# A minibinder on the strands of a DUF6292 protein

The starting design is a 63-residue minibinder that lays two helices across the strands and adjoining loops of its target, a DUF6292 domain-containing protein from Amycolatopsis.

Target sequence: MFPNPGLDPQSRPARGLRRYIGLVEEELGLSGHGSFVQLDAPLSAYLAIDGHVPAFPDRDVALLWDERYGWSLAVEARCGEDLLVLAYLGGQVAPAPRVVAAFVRRALAGEAAGTPEPEVLPAPDLHDELGAYAPVAEKLLAAG

Starting design: MRRRERLRRRAIRVLEELKEVFDEILRENGAGNEELKQAIFLSLMALHRGIRTGDYAFLADFQ

Backbone model:
Amino acid sequence: MFPNPGLDPQSRPARGLRRYIGLVEEELGLSGHGSFVQLDAPLSAYLAIDGHVPAFPDRDVALLWDERYGWSLAVEARCGEDLLVLAYLGGQVAPAPRVVAAFVRRALAGEAAGTPEPEVLPAPDLHDELGAYAPVAEKLLAAG
Amino acid sequence: MRRRERLRRRAIRVLEELKEVFDEILRENGAGNEELKQAIFLSLMALHRGIRTGDYAFLADFQ
């Protein structure tokens, strides 16, 4: 195996990231099966959002996360060919789940939320921040 | 009603297995392949909508 180009799935930061994404889903009332977490660099995640942005009322909405840019909200292009990012939350890469949920709710309500351009966010302690979400020895395959 | 819920649960399990396959595909094709990652996200969005609504007509558009 190469030196880890991302996170080992069993590592504390990886388990933390999955738990963090789950908490965001809970804040938004999402089912959990509409998300995907990528552990190779750059760390990223996608969440399917139930709802629509008023400017694009017939397009599916995705909430995206990236270790460089943090959270962003996107809509699918017609016929599912592209994702168009509408807004970046900004600030912290991994803010509290309630902050992320507020960003999403403002955008779905048609309010100004975030900024239109990406910005690389400083996150020198990101792995520690993510790891704080994962208790030691938690099983990732536990049946519910 | 029980059969609908059983089918939905099977579809969710298949979705979760598909995510594992997609993760392997991304690893084989190099981390940072943004076009492939976007295609994967769009595919998952469509499947998730199908599971949520029970409408799988989108599958006919892959031809």
């Amino acid at each position: 195996m190469f030196p880890n180009p991302g996170l080992d799935p069993q590592s504390r930061p990886a388990r933390g990231l999955r738990r963090y994404i789950g908490l965001v889903e809970e804040e938004l009332g999402l089912s959990g099966h509409g998300s995907f977490v990528q552990l190779d660099a750059p760390l990223s995640a996608y969440l399917a959002i139930d709802g629509h942005v008023p400017a694009f009322p017939d397009r599916d909405v995705a909430l995206l996360w990236d270790e460089r840019y943090g959270w962003s909200l996107a809509v699918e292009a017609r016929c599912g060919e592209d994702l168009l990012v509408l807004a970046y939350l900004g600030g912290q890469v991994a803010p509290a789940p309630r902050v992320v949920a507020a960003f999403v709710r403002r955008a779905l309500a048609g309010e100004a939320a975030g900024t239109p351009e990406p910005e690389v966010l400083p996150a020198p302690d990101l792995h520690d921040e993510l790891g704080a979400y994962a208790p030691v020895a938690e099983k990732l395959l536990a049946a519910g | 009603m029980r059969r609908r819920e059983r089918l939905r649960r099977r579809a969710i399990r298949v979705l979760e297995e598909l995510k594992e396959v997609f993760d392997e595909i991304l690893r084989e094709n190099g981390a940072g392949n943004e076009e492939l990652k976007q295609a994967i996200f769009l595919s998952l969005m469509a499947l998730h909508r199908g599971i949520r609504t029970g409408d799988y007509a989108f599958l006919a558009d892959f031809q």

Helix 1 runs past target H33 and F36. Helix 2 also meets F36, covers target Y46 and L83, and reaches the acidic D50 and D60. Every effect reported here rests on a model's rating of a predicted interface, so neither structures nor outcomes are measured.

Each mutant is made from, and compared with, the best sequence so far, called the working design. Replacements are always in the binder and carry forward only where stated.

## The helices around target H33, F36 and Y46

Binder K19 hydrogen-bonds to the backbone of target H33 and S35 and rests on F36, while A31 grazes target D40 and A41. What does K19V/A31V do?

Prediction: The mutant scores far below the working design, with no reliable placement on the target. Valine cannot make lysine's side-chain hydrogen bonds, a plausible cause, though A31V may contribute.

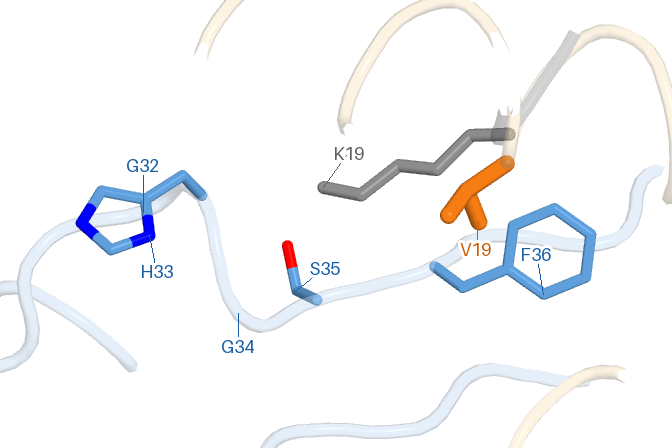
K19V overlaid on the earlier pose near target H33, S35 and F36, with the old side chain gray, the new one orange and target residues blue. The close-ups each come from a single predicted structure, whose polar contacts are dashed; the text counts only contacts that most of the models share.

How does R8Y/L15N fare, given that binder R8 brushes target H33 and L15 packs against it?

Prediction: It underperforms badly in silico, and its pose is uncertain. Polar asparagine probably covers the histidine ring less well than leucine.

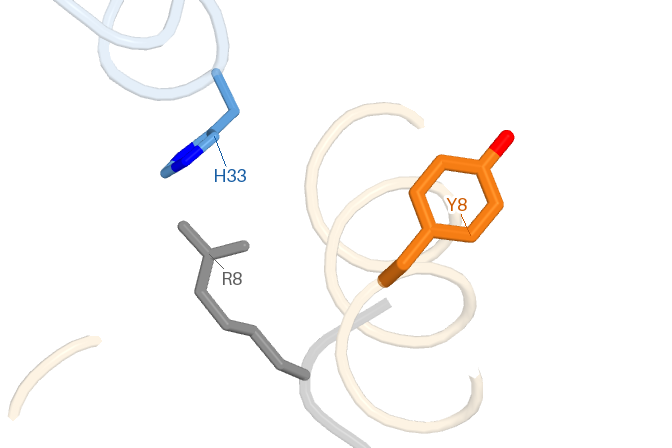
R8Y overlaid on the earlier pose beside target H33.

Binder L44 lies against target F36 and Y46. M45 touches target Y46, D60, A62, E76 and L83, and makes a backbone hydrogen bond to Y46. What follows from L44Y/M45K?

Prediction: Predicted affinity is far lower, and no dependable pose emerges. Added bulk and charge may both suit this largely nonpolar patch poorly.

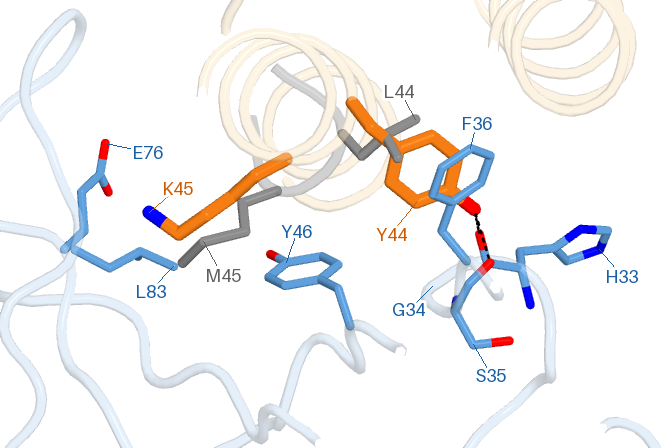
L44Y/M45K near target F36, Y46 and L83.

What about D23S/R27Y, where binder D23 leans on target F36 and R27 just reaches target D40?

Prediction: The mutant scores about level and is not kept. S23 and Y27 only skim those same partners, while binder E16 gains a hydrogen bond to target H33 and K37 packs against target S44. Neither original side chain seems essential.

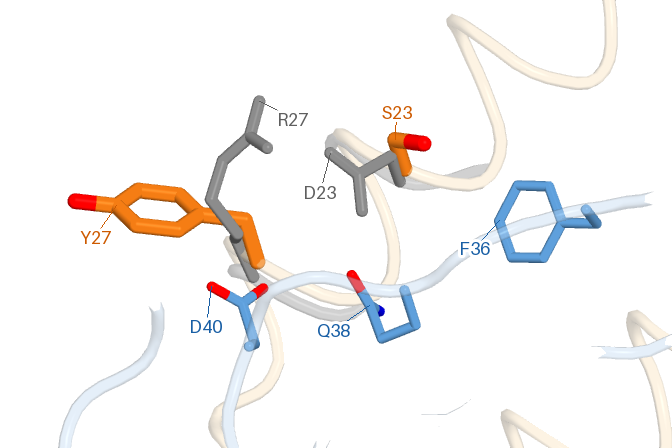
D23S/R27Y near target F36, Q38 and D40.

## The strand face from target F36 to L83

Binder Q38 touches target D82 and L83, hydrogen-bonding to D82, and F41 sits among target F36, Y46, L64 and L83. What is the effect of Q38T/F41Y?

Prediction: The pair is predicted to strengthen binding greatly, and this mutant becomes the working design. T38 keeps the packing without the hydrogen bond. Y41 keeps the ring's contacts and adds packing and a hydrogen bond with the target's own Q38. The new hydroxyl may help, but neither replacement is tested alone.

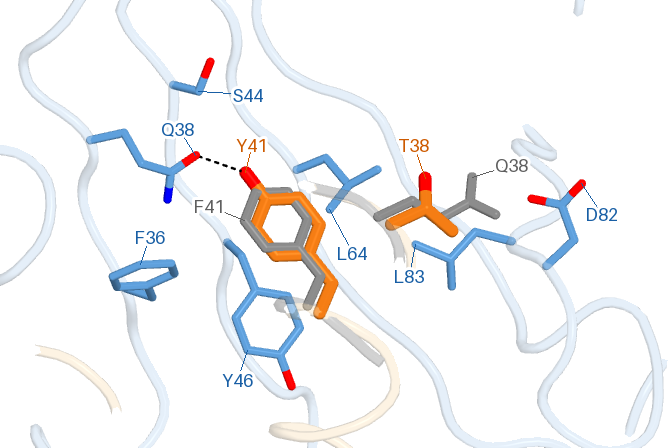
Q38T/F41Y among target F36, Q38, Y46, D82 and L83.

Binder Y41 now bonds to target Q38, while H48 touches target A48 and hydrogen-bonds to D50. How does Y41F/H48Y compare?

Prediction: It scores far lower and cannot be placed with confidence. Losing the hydroxyl at 41, crowding position 48, or both could be responsible.

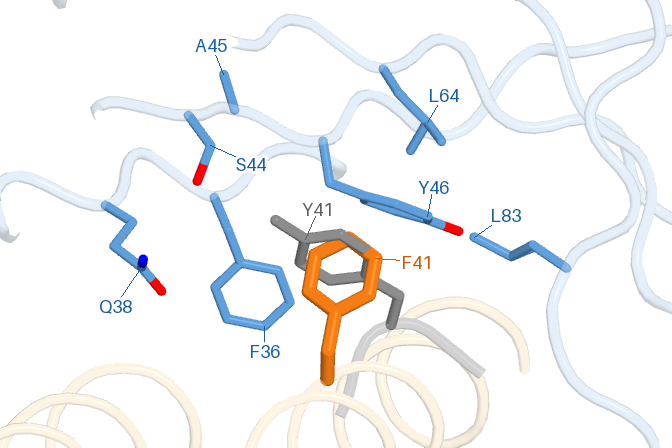
Y41F near target F36, Q38 and Y46.

What happens when D23S/Y41D changes two binder residues that both touch target F36?

Prediction: Predicted affinity is much lower, with no trustworthy pose. Since D23S appears in an earlier neutral pair, the likelier cause is a charge replacing the ring at 41.

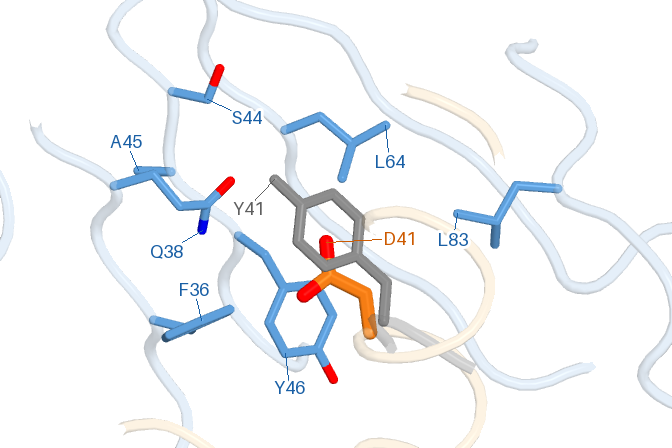
Y41D overlaid on the earlier pose near target F36, Y46 and L64.

Binder F22 rests against target F36, and R27 now forms a salt bridge with target D40. Where does F22W/R27H rank?

Prediction: It scores far below the working design, its placement unresolved. Tryptophan may be too large here, and histidine is unlikely to preserve the salt bridge.

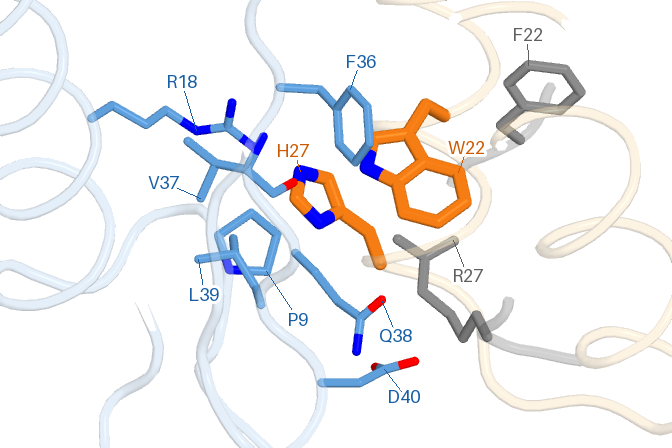
F22W/R27H near target F36, Q38 and D40.

T38K/H48F alters the binder's contacts with target D82 and L83 at one end of helix 2, and with A48 and D50 farther along. What results?

Prediction: The mutant underperforms heavily in silico and finds no convincing pose. Phenylalanine cannot hydrogen-bond to target D50, and both larger rings tried at 48 may fit poorly, though neither is tested alone.

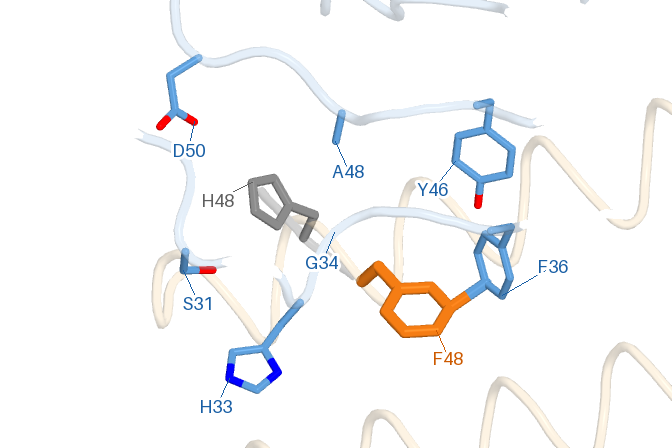
H48F near target G34, A48 and D50.

Binder I40 touches target F36, while M45 nestles among target Y46, D60, A62 and L83. What does I40M/M45F do?

Prediction: It is predicted to weaken binding greatly. M40 makes no lasting contact, whereas F45 additionally reaches target A48, V61 and E76. The loss at 40 may matter, or the rigid ring may fit worse despite touching more.

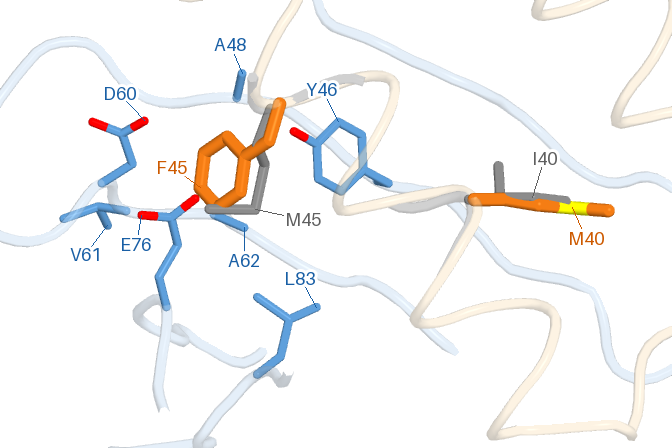
I40M/M45F with target Y46, D60, A62 and L83.

Binder K37 hydrogen-bonds to target S44, and Y41 packs against target F36, Y46 and their neighbours. How does K37I/Y41Q fare?

Prediction: Predicted affinity is far lower, and the pose is unreliable. Isoleucine cannot keep that bond, and glutamine probably cannot match the ring's packing.

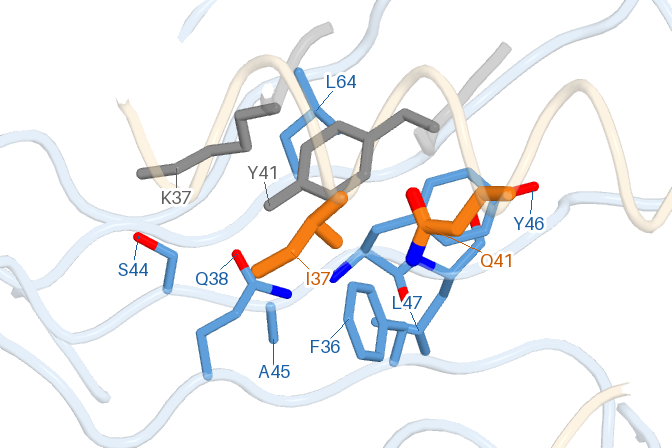
K37I/Y41Q overlaid on the earlier pose near target F36, S44 and Y46.

What follows from L26P/M45S, given that binder L26 covers target F36 and Q38, and M45 spans target Y46 to L83?

Prediction: The mutant scores much lower, without a credible pose. Proline may distort helix 1, and serine likely leaves methionine's space unfilled.

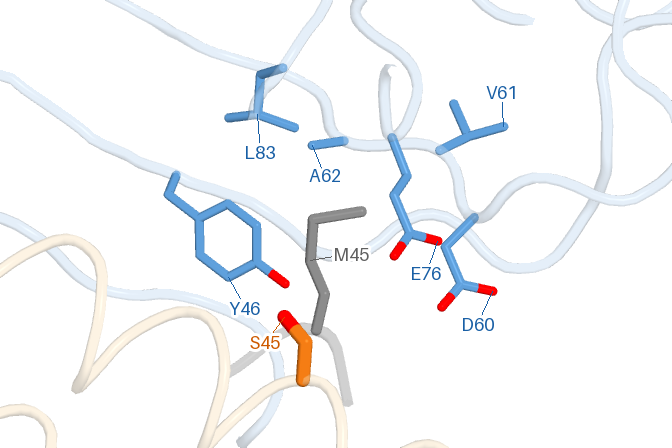
M45S overlaid on the earlier pose near target Y46, A62 and L83.

## The binder's loop and its flanking helices

Binder L18 has no consistent target contact, and A31 in the loop now rests on target D40. What is the effect of L18E/A31G?

Prediction: The mutant outperforms the working design in silico and takes its place. E18 also lacks a steady contact, and G31 lightly touches target Q38, A41 and P42. Binder R52 gains a salt bridge with target D60, while T38 leaves target D82. The contacts at the replaced positions do not explain the gain.

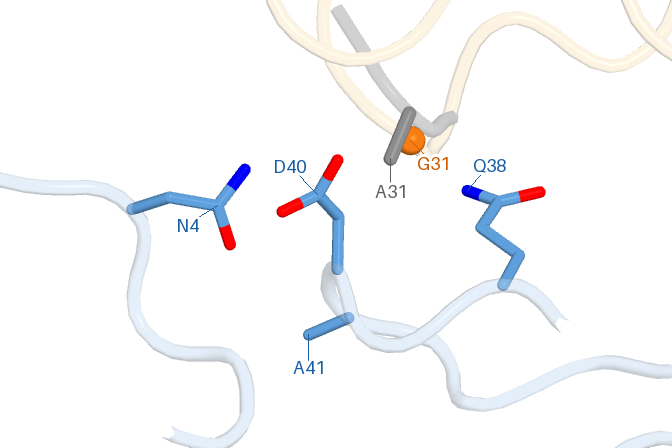
A31G near target Q38, D40 and A41.

How does L26E/M45F compare, replacing the leucine on target F36 and Q38 and the methionine on target Y46, D60, V61, A62 and L83?

Prediction: It scores far below the working design. E26 only grazes target Q38 and D40, and binder Y41 loses target F36. F45 adds target V75, E76 and a backbone hydrogen bond to Y46. Reduced packing around F36 may outweigh these and other new contacts.

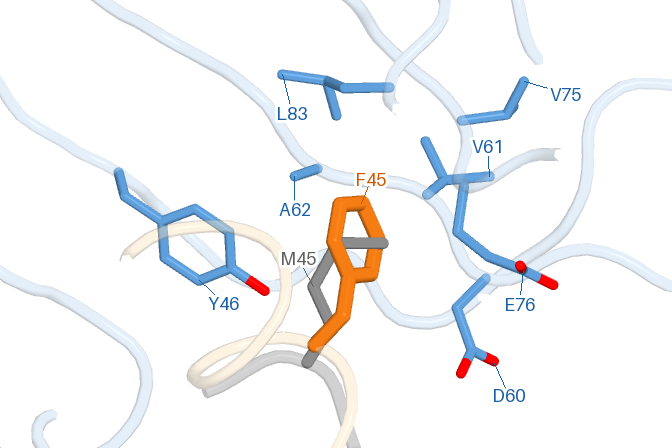
M45F near target Y46, V75, E76 and L83.

Binder E16 skims target G32 and H33, while K19 bonds to the target backbone at H33 and S35. What does E16Q/K19S do?

Prediction: Predicted affinity is much lower. Q16 has no stable contact, and S19 merely brushes target F36. Serine seems too short to reach lysine's backbone partners.

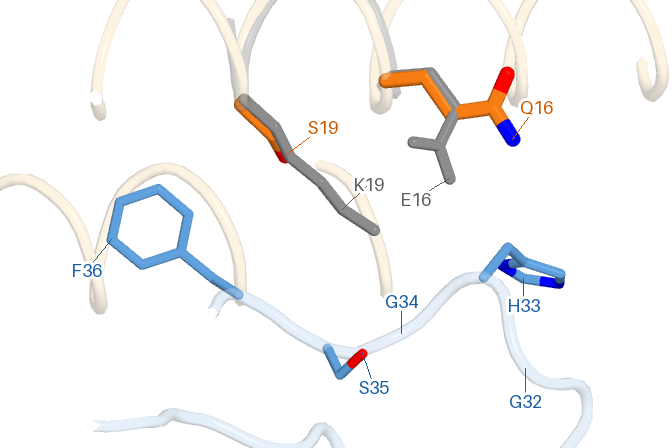
E16Q/K19S near target H33, S35 and F36.

Binder L26 sits on target F36 and Q38, and K37 bonds to target S44 near the like-charged R68. What about L26Y/K37Y?

Prediction: It underperforms by a wide margin in silico, with no settled pose. Crowding by the rings or loss of the bond may outweigh any relief of repulsion.

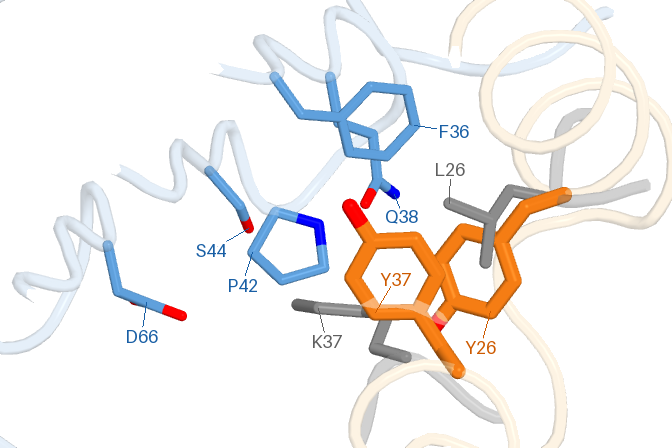
L26Y/K37Y overlaid on the earlier pose near target F36, Q38 and S44.

Binder I12 contacts target H33, and G31 grazes target Q38, A41 and P42. Where does I12L/G31A rank?

Prediction: Predicted affinity is essentially unchanged, and the working design stays. L12 still covers target H33, and A31 returns to target D40. This hints that glycine is not the source of the earlier gain, unless I12L offsets its loss.

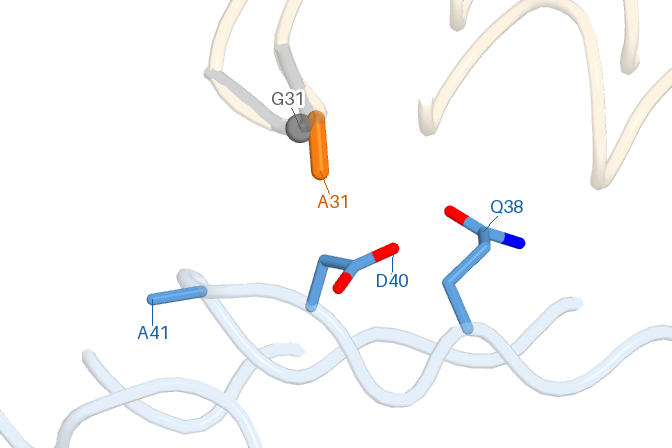
G31A near target Q38, D40 and A41.

What results from K19N/L26F, which replaces the lysine bonded to target H33 and S35 and the leucine on target F36 and Q38?

Prediction: The pair is predicted to weaken binding sharply. N19 touches target F36 but lacks the backbone bonds. F26 keeps leucine's partners, while binder Y41 loses target F36. The missing bonds are a plausible cause shared with valine and serine at 19.

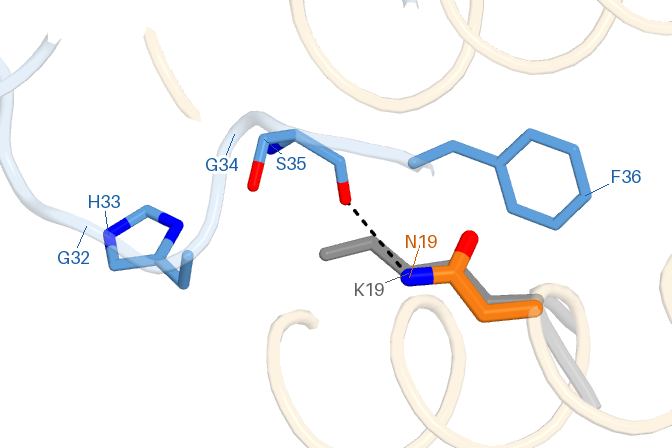
K19N near target H33, S35 and F36.

## The whole interface

The best design overall carries L18E/A31G/Q38T/F41Y. It scores far above the start, and its interface is predicted with confidence.

Final design: MRRRERLRRRAIRVLEEEKEVFDEILRENGGGNEELKTAIYLSLMALHRGIRTGDYAFLADFQ

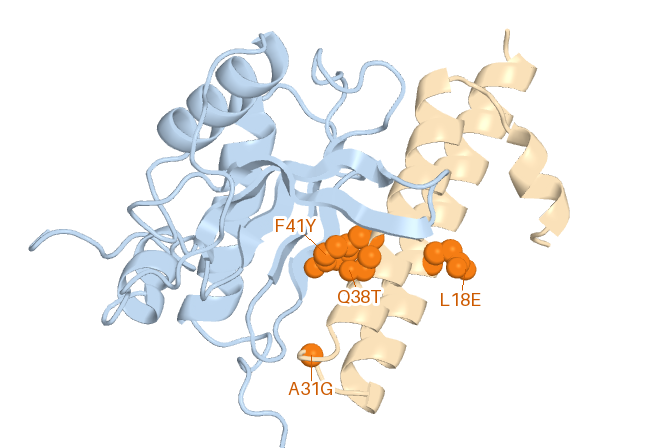
The final complex, with the target pale blue, the binder pale orange and side chains that differ from the start as orange spheres.

The predictions favor nonpolar cover for target F36, Y46 and L83, supplied by binder F22, L26, I40, L42 and L44, with flexible methionine at 45 and an aromatic ring at 41. Tyrosine at 41 with threonine at 38 does best, although its hydrogen bond to target Q38 is absent from the final model.

Around that core, they favor aliphatic residues at binder 12 and 15 against target H33, lysine at 19 for the target backbone, lysine at 37 for target S44, and histidine at 48. Binder R49 and R52 pair with target D60, while positions 12, 23, 27 and 31 tolerate some change.

Because replacements come in pairs, blame at any one position is an inference. The pattern argues against shortening binder K19, putting larger rings at 22, 26, 44, 45 or 48, and replacing the side chains at 26, 41 or 45 with charged or small polar ones.